# Changing a minibinder's interface with a Planctomycetia protein

Target, a Planctomycetia protein annotated "Signal peptide prediction": MDQILRFLRLIWAGPNSLLGLVAGLLTLISGGRVQIRRGVLEFHGGFSQWLLDRWQVFGLTLGHTILGTTPTALDLVRDHEHVHVRQYERWGPLFLPAYGWCSLVAWWTGRRAYRDNYFERQAYGDEE

Starting minibinder, 78 residues: DSKRRIKELFDQMEKYGMDMNEIAEEAVKKAPSIHHLPPPPPDSSEELFKFFDENLSDDEFEEFLFYLKEVLRDYLNQ

Predicted complex (target, then binder):
């Protein structure tokens, strides 16, 4: 039973995971590495590090993949990024449009587009 | 391994313009075996790593890494 539910969640987030796998391939051919934690592929170094350094972030989640700068950075943000994995599983292909809408609404109401986004507040564990 | 990870974190914090000295000092205060250390030196990642490399045993590095990650995680959540 649990394996069937896991398989269905994997398929539902599949389009976003494909995007993550492309970024992961770029990471691997550019000298990065991959690891598996809690059923998610985590890439670091190479392209992942270059991309994330440009935005000065430690990690980024795409479906069932996570990009990080270093293995230690992945350790730091793993709980946060795995909340995003759950969000991708819930929203499927609609997650990115929903995320963008929440950021736009936050910005239009005078709030921070990233930090006050509903999905980011959930990942940081904001209470209120 | 712990040394390498700590150096990577210091380098990344320096690259991102974070206050490495404040974060490291907080980590030292939380670590039971090393809370007695004097305040770490100025904000170069190289100088900061050298300070800890000269003052910590391998076991103390592992402890420091644990608390450094905890403090950094809290810092990022602010």
């Amino acid at each position: 039973m649990d394996q069937i539910l896991r398989f269905l969640r994997l398929i539902w987030a599949g389009p976003n995971s494909l995007l993550g796998l492309v970024a992961g391939l770029l990471t691997l051919i550019s000298g990065g590495r991959v690891q598996i934690r809690r059923g998610v592929l985590e890439f670091h170094g190479g392209f992942s590090q270059w991309l994330l350094d440009r935005w000065q972030v430690f990690g980024l989640t795409l479906g069932h993949t996570i990009l990080g700068t270093t293995p230690t950075a992945l350790d730091l943000v793993r709980d946060h990024e795995h909340v995003h994995v759950r969000q991708y599983e819930r929203w499927g292909p609609l997650f990115l449009p929903a995320y963008g809408w929440c950021s736009l609404v936050a910005w239009w109401t005078g709030r921070r587009a990233y930090r006050d986004n509903y999905f980011e507040r959930q990942a940081y564990g904001d209470e209120e | 391994d712990s040394k390498r990870r700590i150096k990577e974190l210091f380098d990344q914090m320096e690259k991102y313009g974070m206050d490495m000295n404040e974060i490291a000092e907080e980590a030292v205060k939380k670590a039971p075996s090393i809370h007695h250390l004097p305040p770490p030196p100025p904000d170069s990642s190289e100088e900061l790593f050298k300070f800890f490399d000269e003052n910590l045993s391998d076991d103390e590095f592992e402890e420091f890494l644990f608390y450094l990650k905890e403090v950094l995680r809290d810092y990022l959540n602010q």

The binder's first helix lay against target Asp53, the Gln56–Phe58 loop and the stretch from Thr69 to Asp75. Its fourth helix reached target Phe58, Thr72, Leu76, Arg115 and Tyr124.

Every structure, gain, loss and neutral result here was computed, not measured. Each variant was built on and compared with the best design so far, the incumbent. Residues belong to the binder unless marked as the target's.

## p.Arg5Gln/p.Leu76Val

Arg5 touched target Thr72 and formed a salt bridge with target Asp75, while Leu76 rested on target Phe58. The changes were predicted to be tolerated, with no real gain, so the incumbent stayed. Gln5 lost the bridge, and Leu72 and Asn77 also lost contacts. New hydrogen bonds, from Val76's backbone to target Tyr124 and from Glu8 to target Thr72, may have compensated.

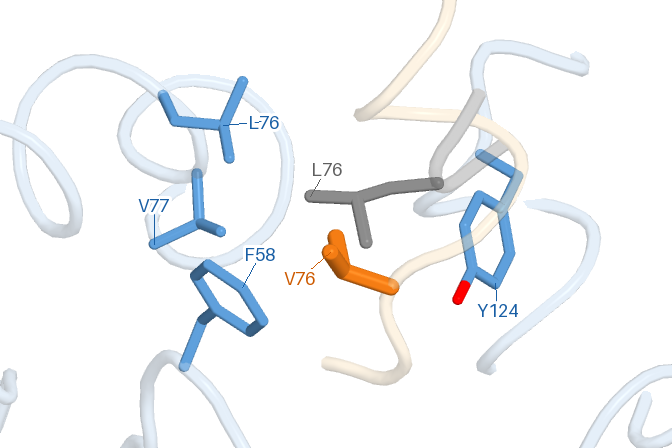
The p.Leu76Val change, old side chain gray and new orange, with target Phe58, Leu76, Val77 and Tyr124 in blue. Throughout, dashed lines are the polar contacts of just the one model drawn; only those that persist from model to model count as bonds in the text.

## p.Gln12Val/p.Tyr16Asn/p.Leu72Val/p.Leu76Met

All the original residues touched target Phe58. Gln12 also hydrogen-bonded to target Thr69, and Tyr16 to target Asp53 and the Val57 backbone. This combination was predicted to be severely damaging, and the binder could not be placed reliably. Shorter side chains at 12 and 16 may have fallen short of their polar partners.

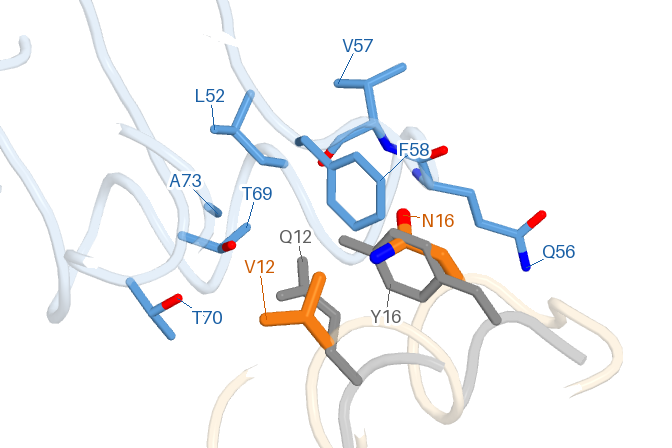
The p.Gln12Val/p.Tyr16Asn changes beside target Val57, Phe58 and Thr69.

## p.Gln12Val/p.Tyr16Val/p.Arg73Trp/p.Asn77Met

Gln12 and Tyr16 leaned on target Phe58, Arg73 hydrogen-bonded to the backbone of target Leu76, and Asn77 met target Arg115 and Tyr124. The prediction was strongly damaging, with no dependable arrangement of the chains. Losing polar side chains on both helices was a plausible cause.

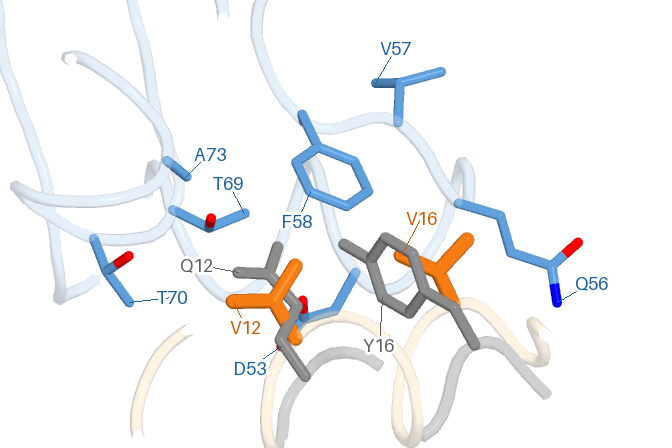
The p.Gln12Val/p.Tyr16Val changes near target Asp53, Phe58 and Thr69.

## p.Met18Glu/p.Leu72Phe

Met18, in a loop, touched target Phe58, and Leu72 touched target Phe58 and Leu76. Replacing them was predicted to be highly damaging and left the docking uncertain. A charge beside the target's aromatic ring, or crowding at 72, could have been responsible.

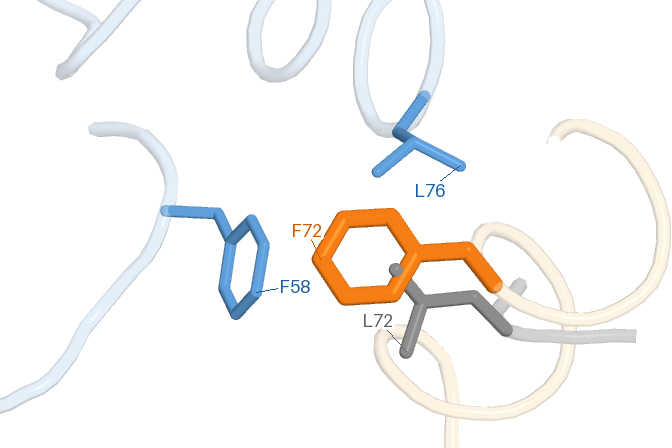
The p.Leu72Phe change, overlaid on the incumbent's pose, with target Phe58 and Leu76.

## p.Glu8Tyr/p.Gln12Tyr

On the first helix, Glu8 contacted target Thr70, and Gln12 target Phe58 and Thr69. The paired tyrosines were predicted to be very damaging. No trustworthy complex emerged to show whether one ring or their combination was at fault.

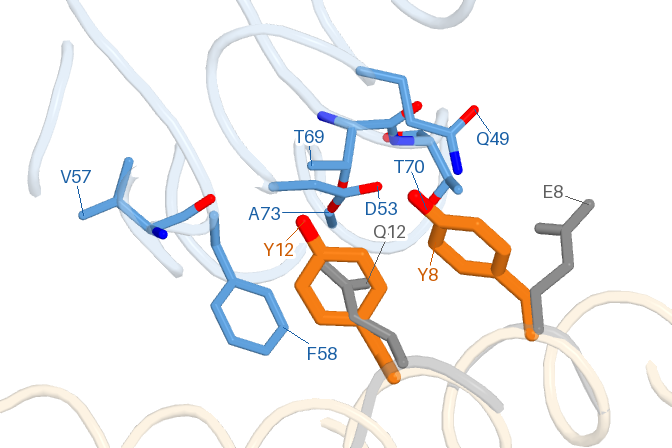
The p.Glu8Tyr/p.Gln12Tyr changes, superimposed on the incumbent's pose, near target Phe58, Thr69 and Thr70.

## p.Leu9Gln/p.Lys15Arg/p.Tyr16Ile/p.Leu72Ile

Leu9 met target Thr72, Lys15 paired with target Asp53, Tyr16 lined the target's Gln56–Phe58 loop, and Leu72 touched target Phe58 and Leu76. Predicted to be severely damaging, this set left the binder's position unresolved. Isoleucine lacks tyrosine's ring and hydroxyl, which may have mattered, as may the added polarity at 9.

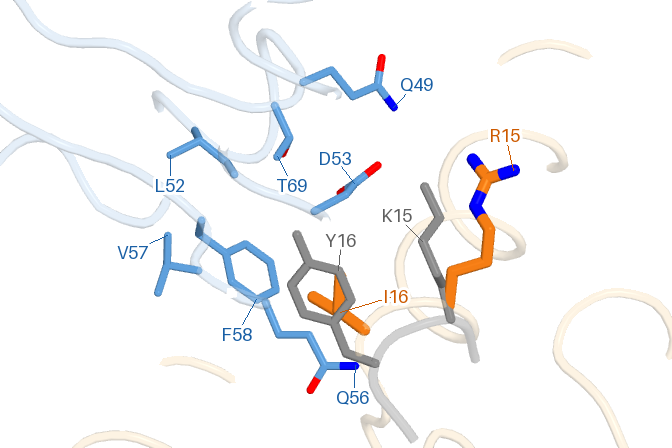
The p.Lys15Arg/p.Tyr16Ile changes, overlaid on the incumbent's pose, with target Asp53, Gln56 and Phe58.

## p.Asp19Pro/p.Asn77Ala

Loop residue Asp19 had no lasting target contact. Asn77 lay against target Tyr124, its backbone hydrogen-bonded to target Arg115. The pair was predicted to be advantageous, and this variant became the incumbent.

Ala77 kept those contacts, suggesting that the amide side chain was dispensable. Glu8 gained a hydrogen bond to target Thr72, as did Leu76's backbone to target Tyr124. Pro19 stayed off the interface. Proline may have stiffened the loop and alanine favored the helix, but their effects were not separated.

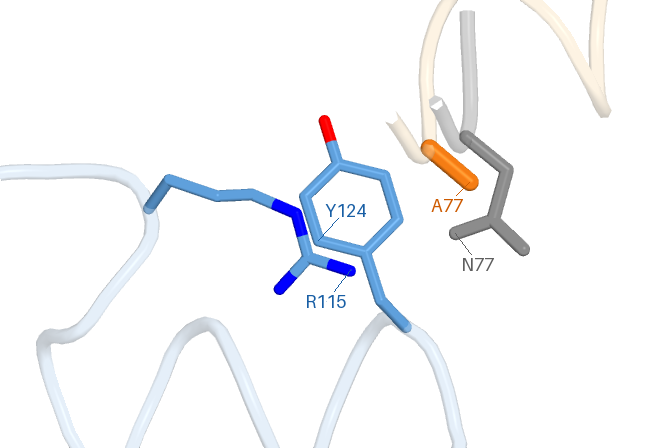
The p.Asn77Ala change beside target Arg115 and Tyr124.

## p.Glu8Asn/p.Gln78Tyr

Glu8 now hydrogen-bonded to target Thr72, while terminal Gln78 only grazed target Arg112 and Arg115. These changes were predicted to be strongly damaging, yielding no reliable placement. Asparagine may have lacked glutamate's reach or helix preference, or the terminal ring may have interfered.

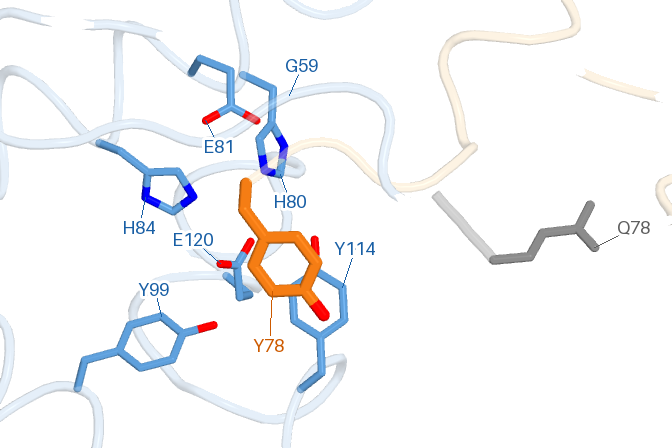
The p.Gln78Tyr change, superimposed on the incumbent's pose, with target His80, His84 and Tyr114.

## p.Lys69Phe/p.Leu72Ile

Both fourth-helix residues touched target Leu76, and Leu72 also reached target Phe58. An advantageous prediction made this variant the incumbent.

Phe69 spread across target Thr72, Asp75 and Leu76, whereas Ile72 retained only target Leu76. Arg73 added a hydrogen bond to the backbone of target Asp75. A broad ring probably covered this partly nonpolar surface better than flexible, charged lysine, although isoleucine may have contributed.

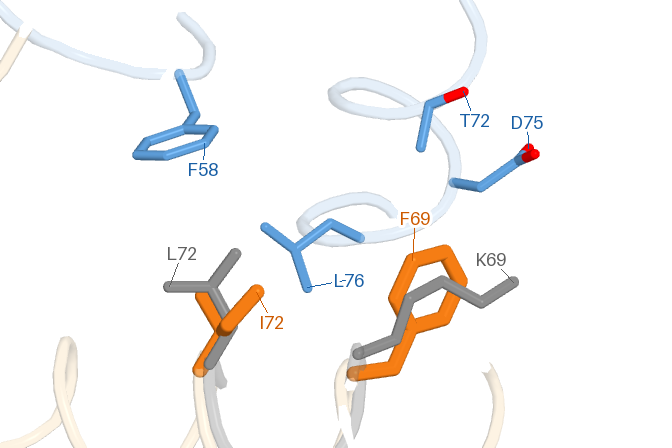
The p.Lys69Phe/p.Leu72Ile changes with target Phe58, Thr72, Asp75 and Leu76.

## p.Tyr75Trp/p.Leu76Met

Tyr75 made no persistent target contact; Leu76 touched target Phe58 and bonded through its backbone to target Tyr124. The changes were predicted to be tolerated but neutral, and were not kept. Trp75 remained off the interface and Met76 merely brushed the target. The contacts did not explain why this looser fit cost so little.

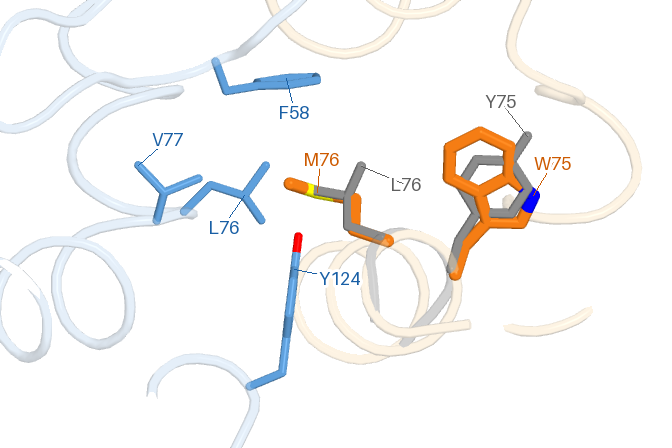
The p.Tyr75Trp/p.Leu76Met changes with target Phe58, Val77 and Tyr124.

## p.Gln12Phe/p.Tyr16Asn/p.Phe69Ile/p.Ala77Val

Gln12 and Tyr16 supplied hydrogen bonds around target Phe58, Phe69 covered target Leu76, and Ala77 met target Tyr124. Together the replacements were predicted to be highly damaging. With no credible complex to inspect, loss of the rings at 16 and 69 was only a possible explanation.

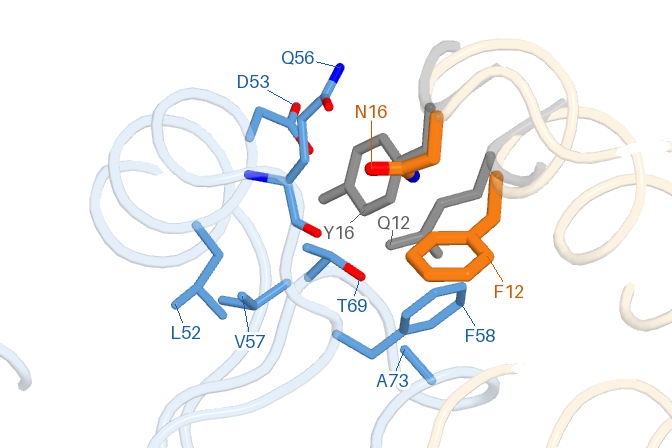
The p.Gln12Phe/p.Tyr16Asn changes, overlaid on the incumbent's pose, near target Asp53, Phe58 and Thr69.

## p.Arg5Gln/p.Glu25Ala/p.Pro42Ala/p.Leu76Met

Arg5 paired with target Asp75, and Leu76 met target Phe58 and Tyr124. Neither Glu25, in the second helix, nor loop residue Pro42 steadily touched the target. The set was predicted to be advantageous and was carried forward.

Gln5 replaced the salt bridge with a hydrogen bond, and Met76 preserved leucine's contacts. So similar an interface did not explain the gain. Since Gln5 and Met76 had each appeared in a neutral variant, the alanines may have helped through the binder's fold.

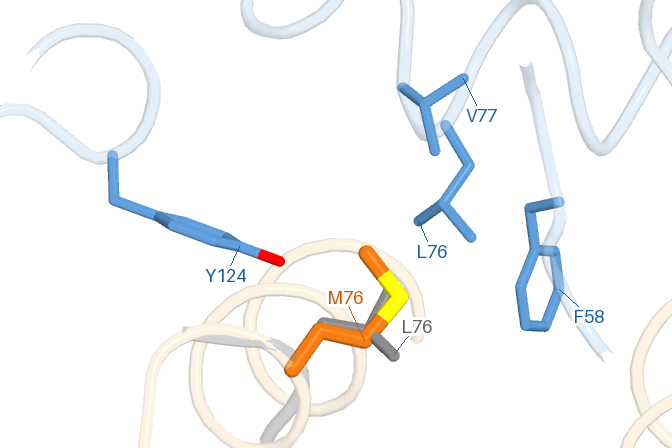
The p.Leu76Met change beside target Phe58, Leu76 and Tyr124.

## p.Tyr16Lys/p.Ala77Asp

Tyr16 hydrogen-bonded to target Asp53 and lined the adjoining loop, while Ala77 met target Arg115 and Tyr124. These charges were predicted to be severely damaging.

Yet Lys16 kept the loop contacts and formed a salt bridge with target Asp53, as Asp77 did with target Arg115. Asp77 also came close to the like-charged target Asp126, and Lys15 lost its packing against target Asp53. Repulsion and the missing ring may have outweighed the new bridges.

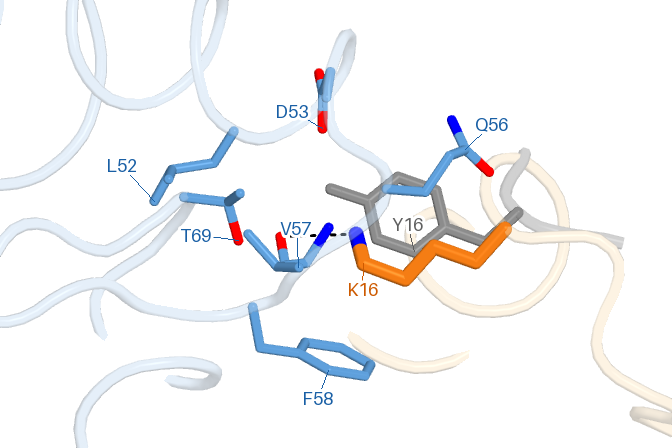
The p.Tyr16Lys change with target Asp53, Gln56, Val57 and Phe58.

## p.Tyr16Asn/p.Ala77Val

Tyr16 spanned target Asp53 and Phe58, and Ala77 sat against target Tyr124. The prediction was again strongly damaging, with no settled docking. Asparagine was probably too short to replace tyrosine, and branched valine may have strained the helix end.

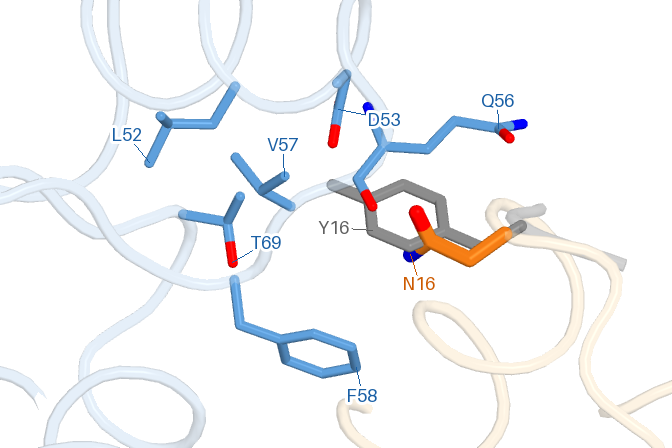
The p.Tyr16Asn change, superimposed on the incumbent's pose, near target Asp53, Val57 and Phe58.

## p.Glu8Thr/p.Tyr16His

Glu8 engaged target Thr70 and Thr72, and Tyr16 bonded to target Asp53 and Val57. The pair was predicted to be very damaging, leaving the interface uncertain. Histidine, though aromatic, may have lacked tyrosine's reach; the shorter threonine could equally have been responsible.

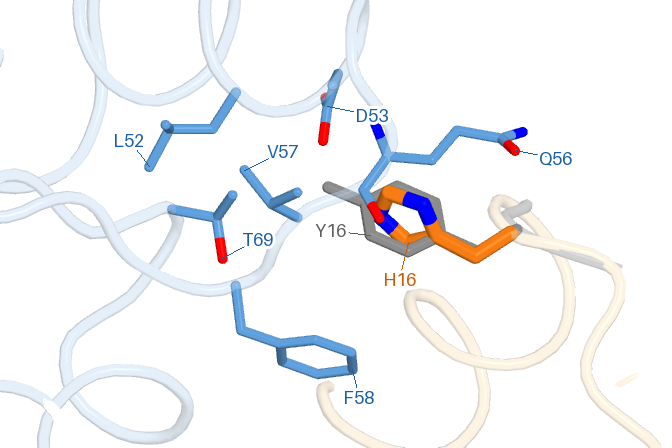
The p.Tyr16His change, overlaid on the incumbent's pose, with target Asp53, Val57 and Phe58.

## p.Gln12Tyr/p.Ile72Met

Gln12 touched target Phe58 and hydrogen-bonded to target Thr69, while Ile72 met target Leu76. Predicted to be tolerated without benefit, the changes left the incumbent in place.

Tyr12 hydrogen-bonded to target Gln49 and Asp53 instead, and Met72 retained isoleucine's contact. Tyr12 packed against target Asp53 while Tyr16 ceased to, suggesting an even trade. In hindsight, this pointed toward position 8 in the double-tyrosine variant, although the backgrounds differed.

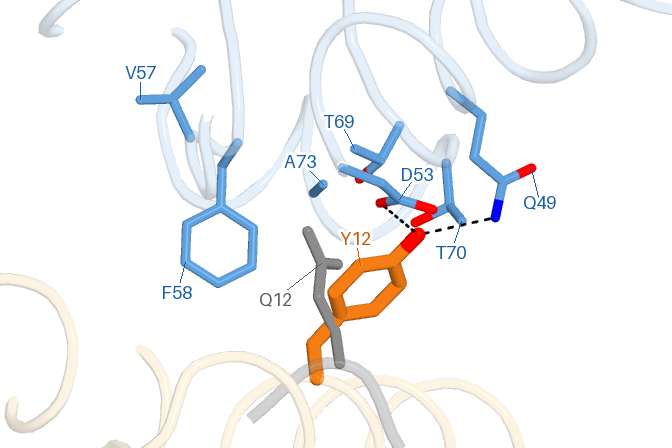
The p.Gln12Tyr change with target Gln49, Asp53, Phe58 and Thr69.

## p.Glu8Gln/p.Phe69Val/p.Arg73Glu/p.Met76Ile

Glu8 met target Thr70 and Thr72, and Phe69 covered target Thr72, Asp75 and Leu76. Arg73 bonded to the target backbone at Asp75 and Leu76, and Met76 touched target Phe58. The combination was predicted to be highly damaging.

Val69 reached only target Leu76, and Glu73, unable to donate hydrogen bonds as arginine does, lost the backbone links. Gln8 lost target Thr70, Ile76 lost target Phe58, and Gln5 lost its bond to target Asp75. These losses probably added up.

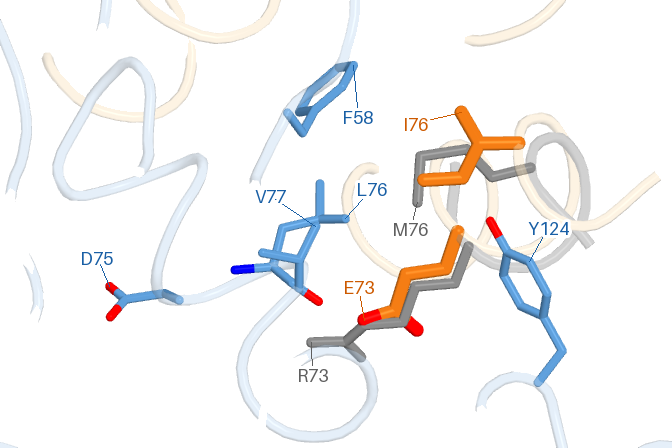
The p.Arg73Glu/p.Met76Ile changes near target Phe58, Asp75, Leu76 and Tyr124.

## The resulting design

The best design carried p.Arg5Gln/p.Asp19Pro/p.Glu25Ala/p.Pro42Ala/p.Lys69Phe/p.Leu72Ile/p.Leu76Met/p.Asn77Ala. Together these were predicted to be greatly advantageous over the start, with a confidently modelled interface.

Final sequence: DSKRQIKELFDQMEKYGMPMNEIAAEAVKKAPSIHHLPPPPADSSEELFKFFDENLSDDEFEEFLFYLFEVIRDYMAQ

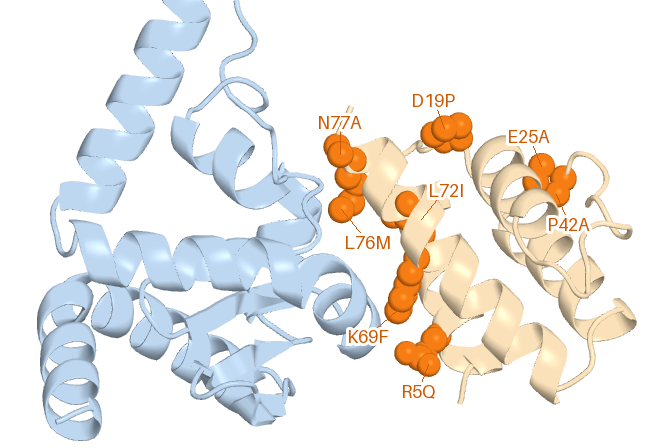
The final complex, target pale blue and binder pale orange, with side chains differing from the start as orange spheres.

## What this target wanted

On the first helix, the predictions favored Tyr16, which combined packing on the target's Gln56–Phe58 loop with hydrogen bonds to target Asp53 and Val57, and Glu8 beside target Thr70 and Thr72. Every variant replacing either fared far worse, though neither was changed alone. Lys15 paired with target Asp53, while Leu9 and loop residue Met18 supplied nonpolar packing. Position 5 accepted arginine or glutamine, and position 12 glutamine or tyrosine, all capable of hydrogen bonding.

On the fourth helix, they favored an aromatic ring at 69 and an aliphatic side chain at 72 over target Leu76, with Arg73 donating hydrogen bonds to the target backbone. Methionine or leucine at 76 suited target Phe58, and alanine sufficed at 77, where the backbone did the hydrogen bonding.

With the caution that changes always came in groups, the predictions argued against shrinking the rings at 16 and 69, or placing acidic residues at 18, 73 or 77, even where a new salt bridge could form.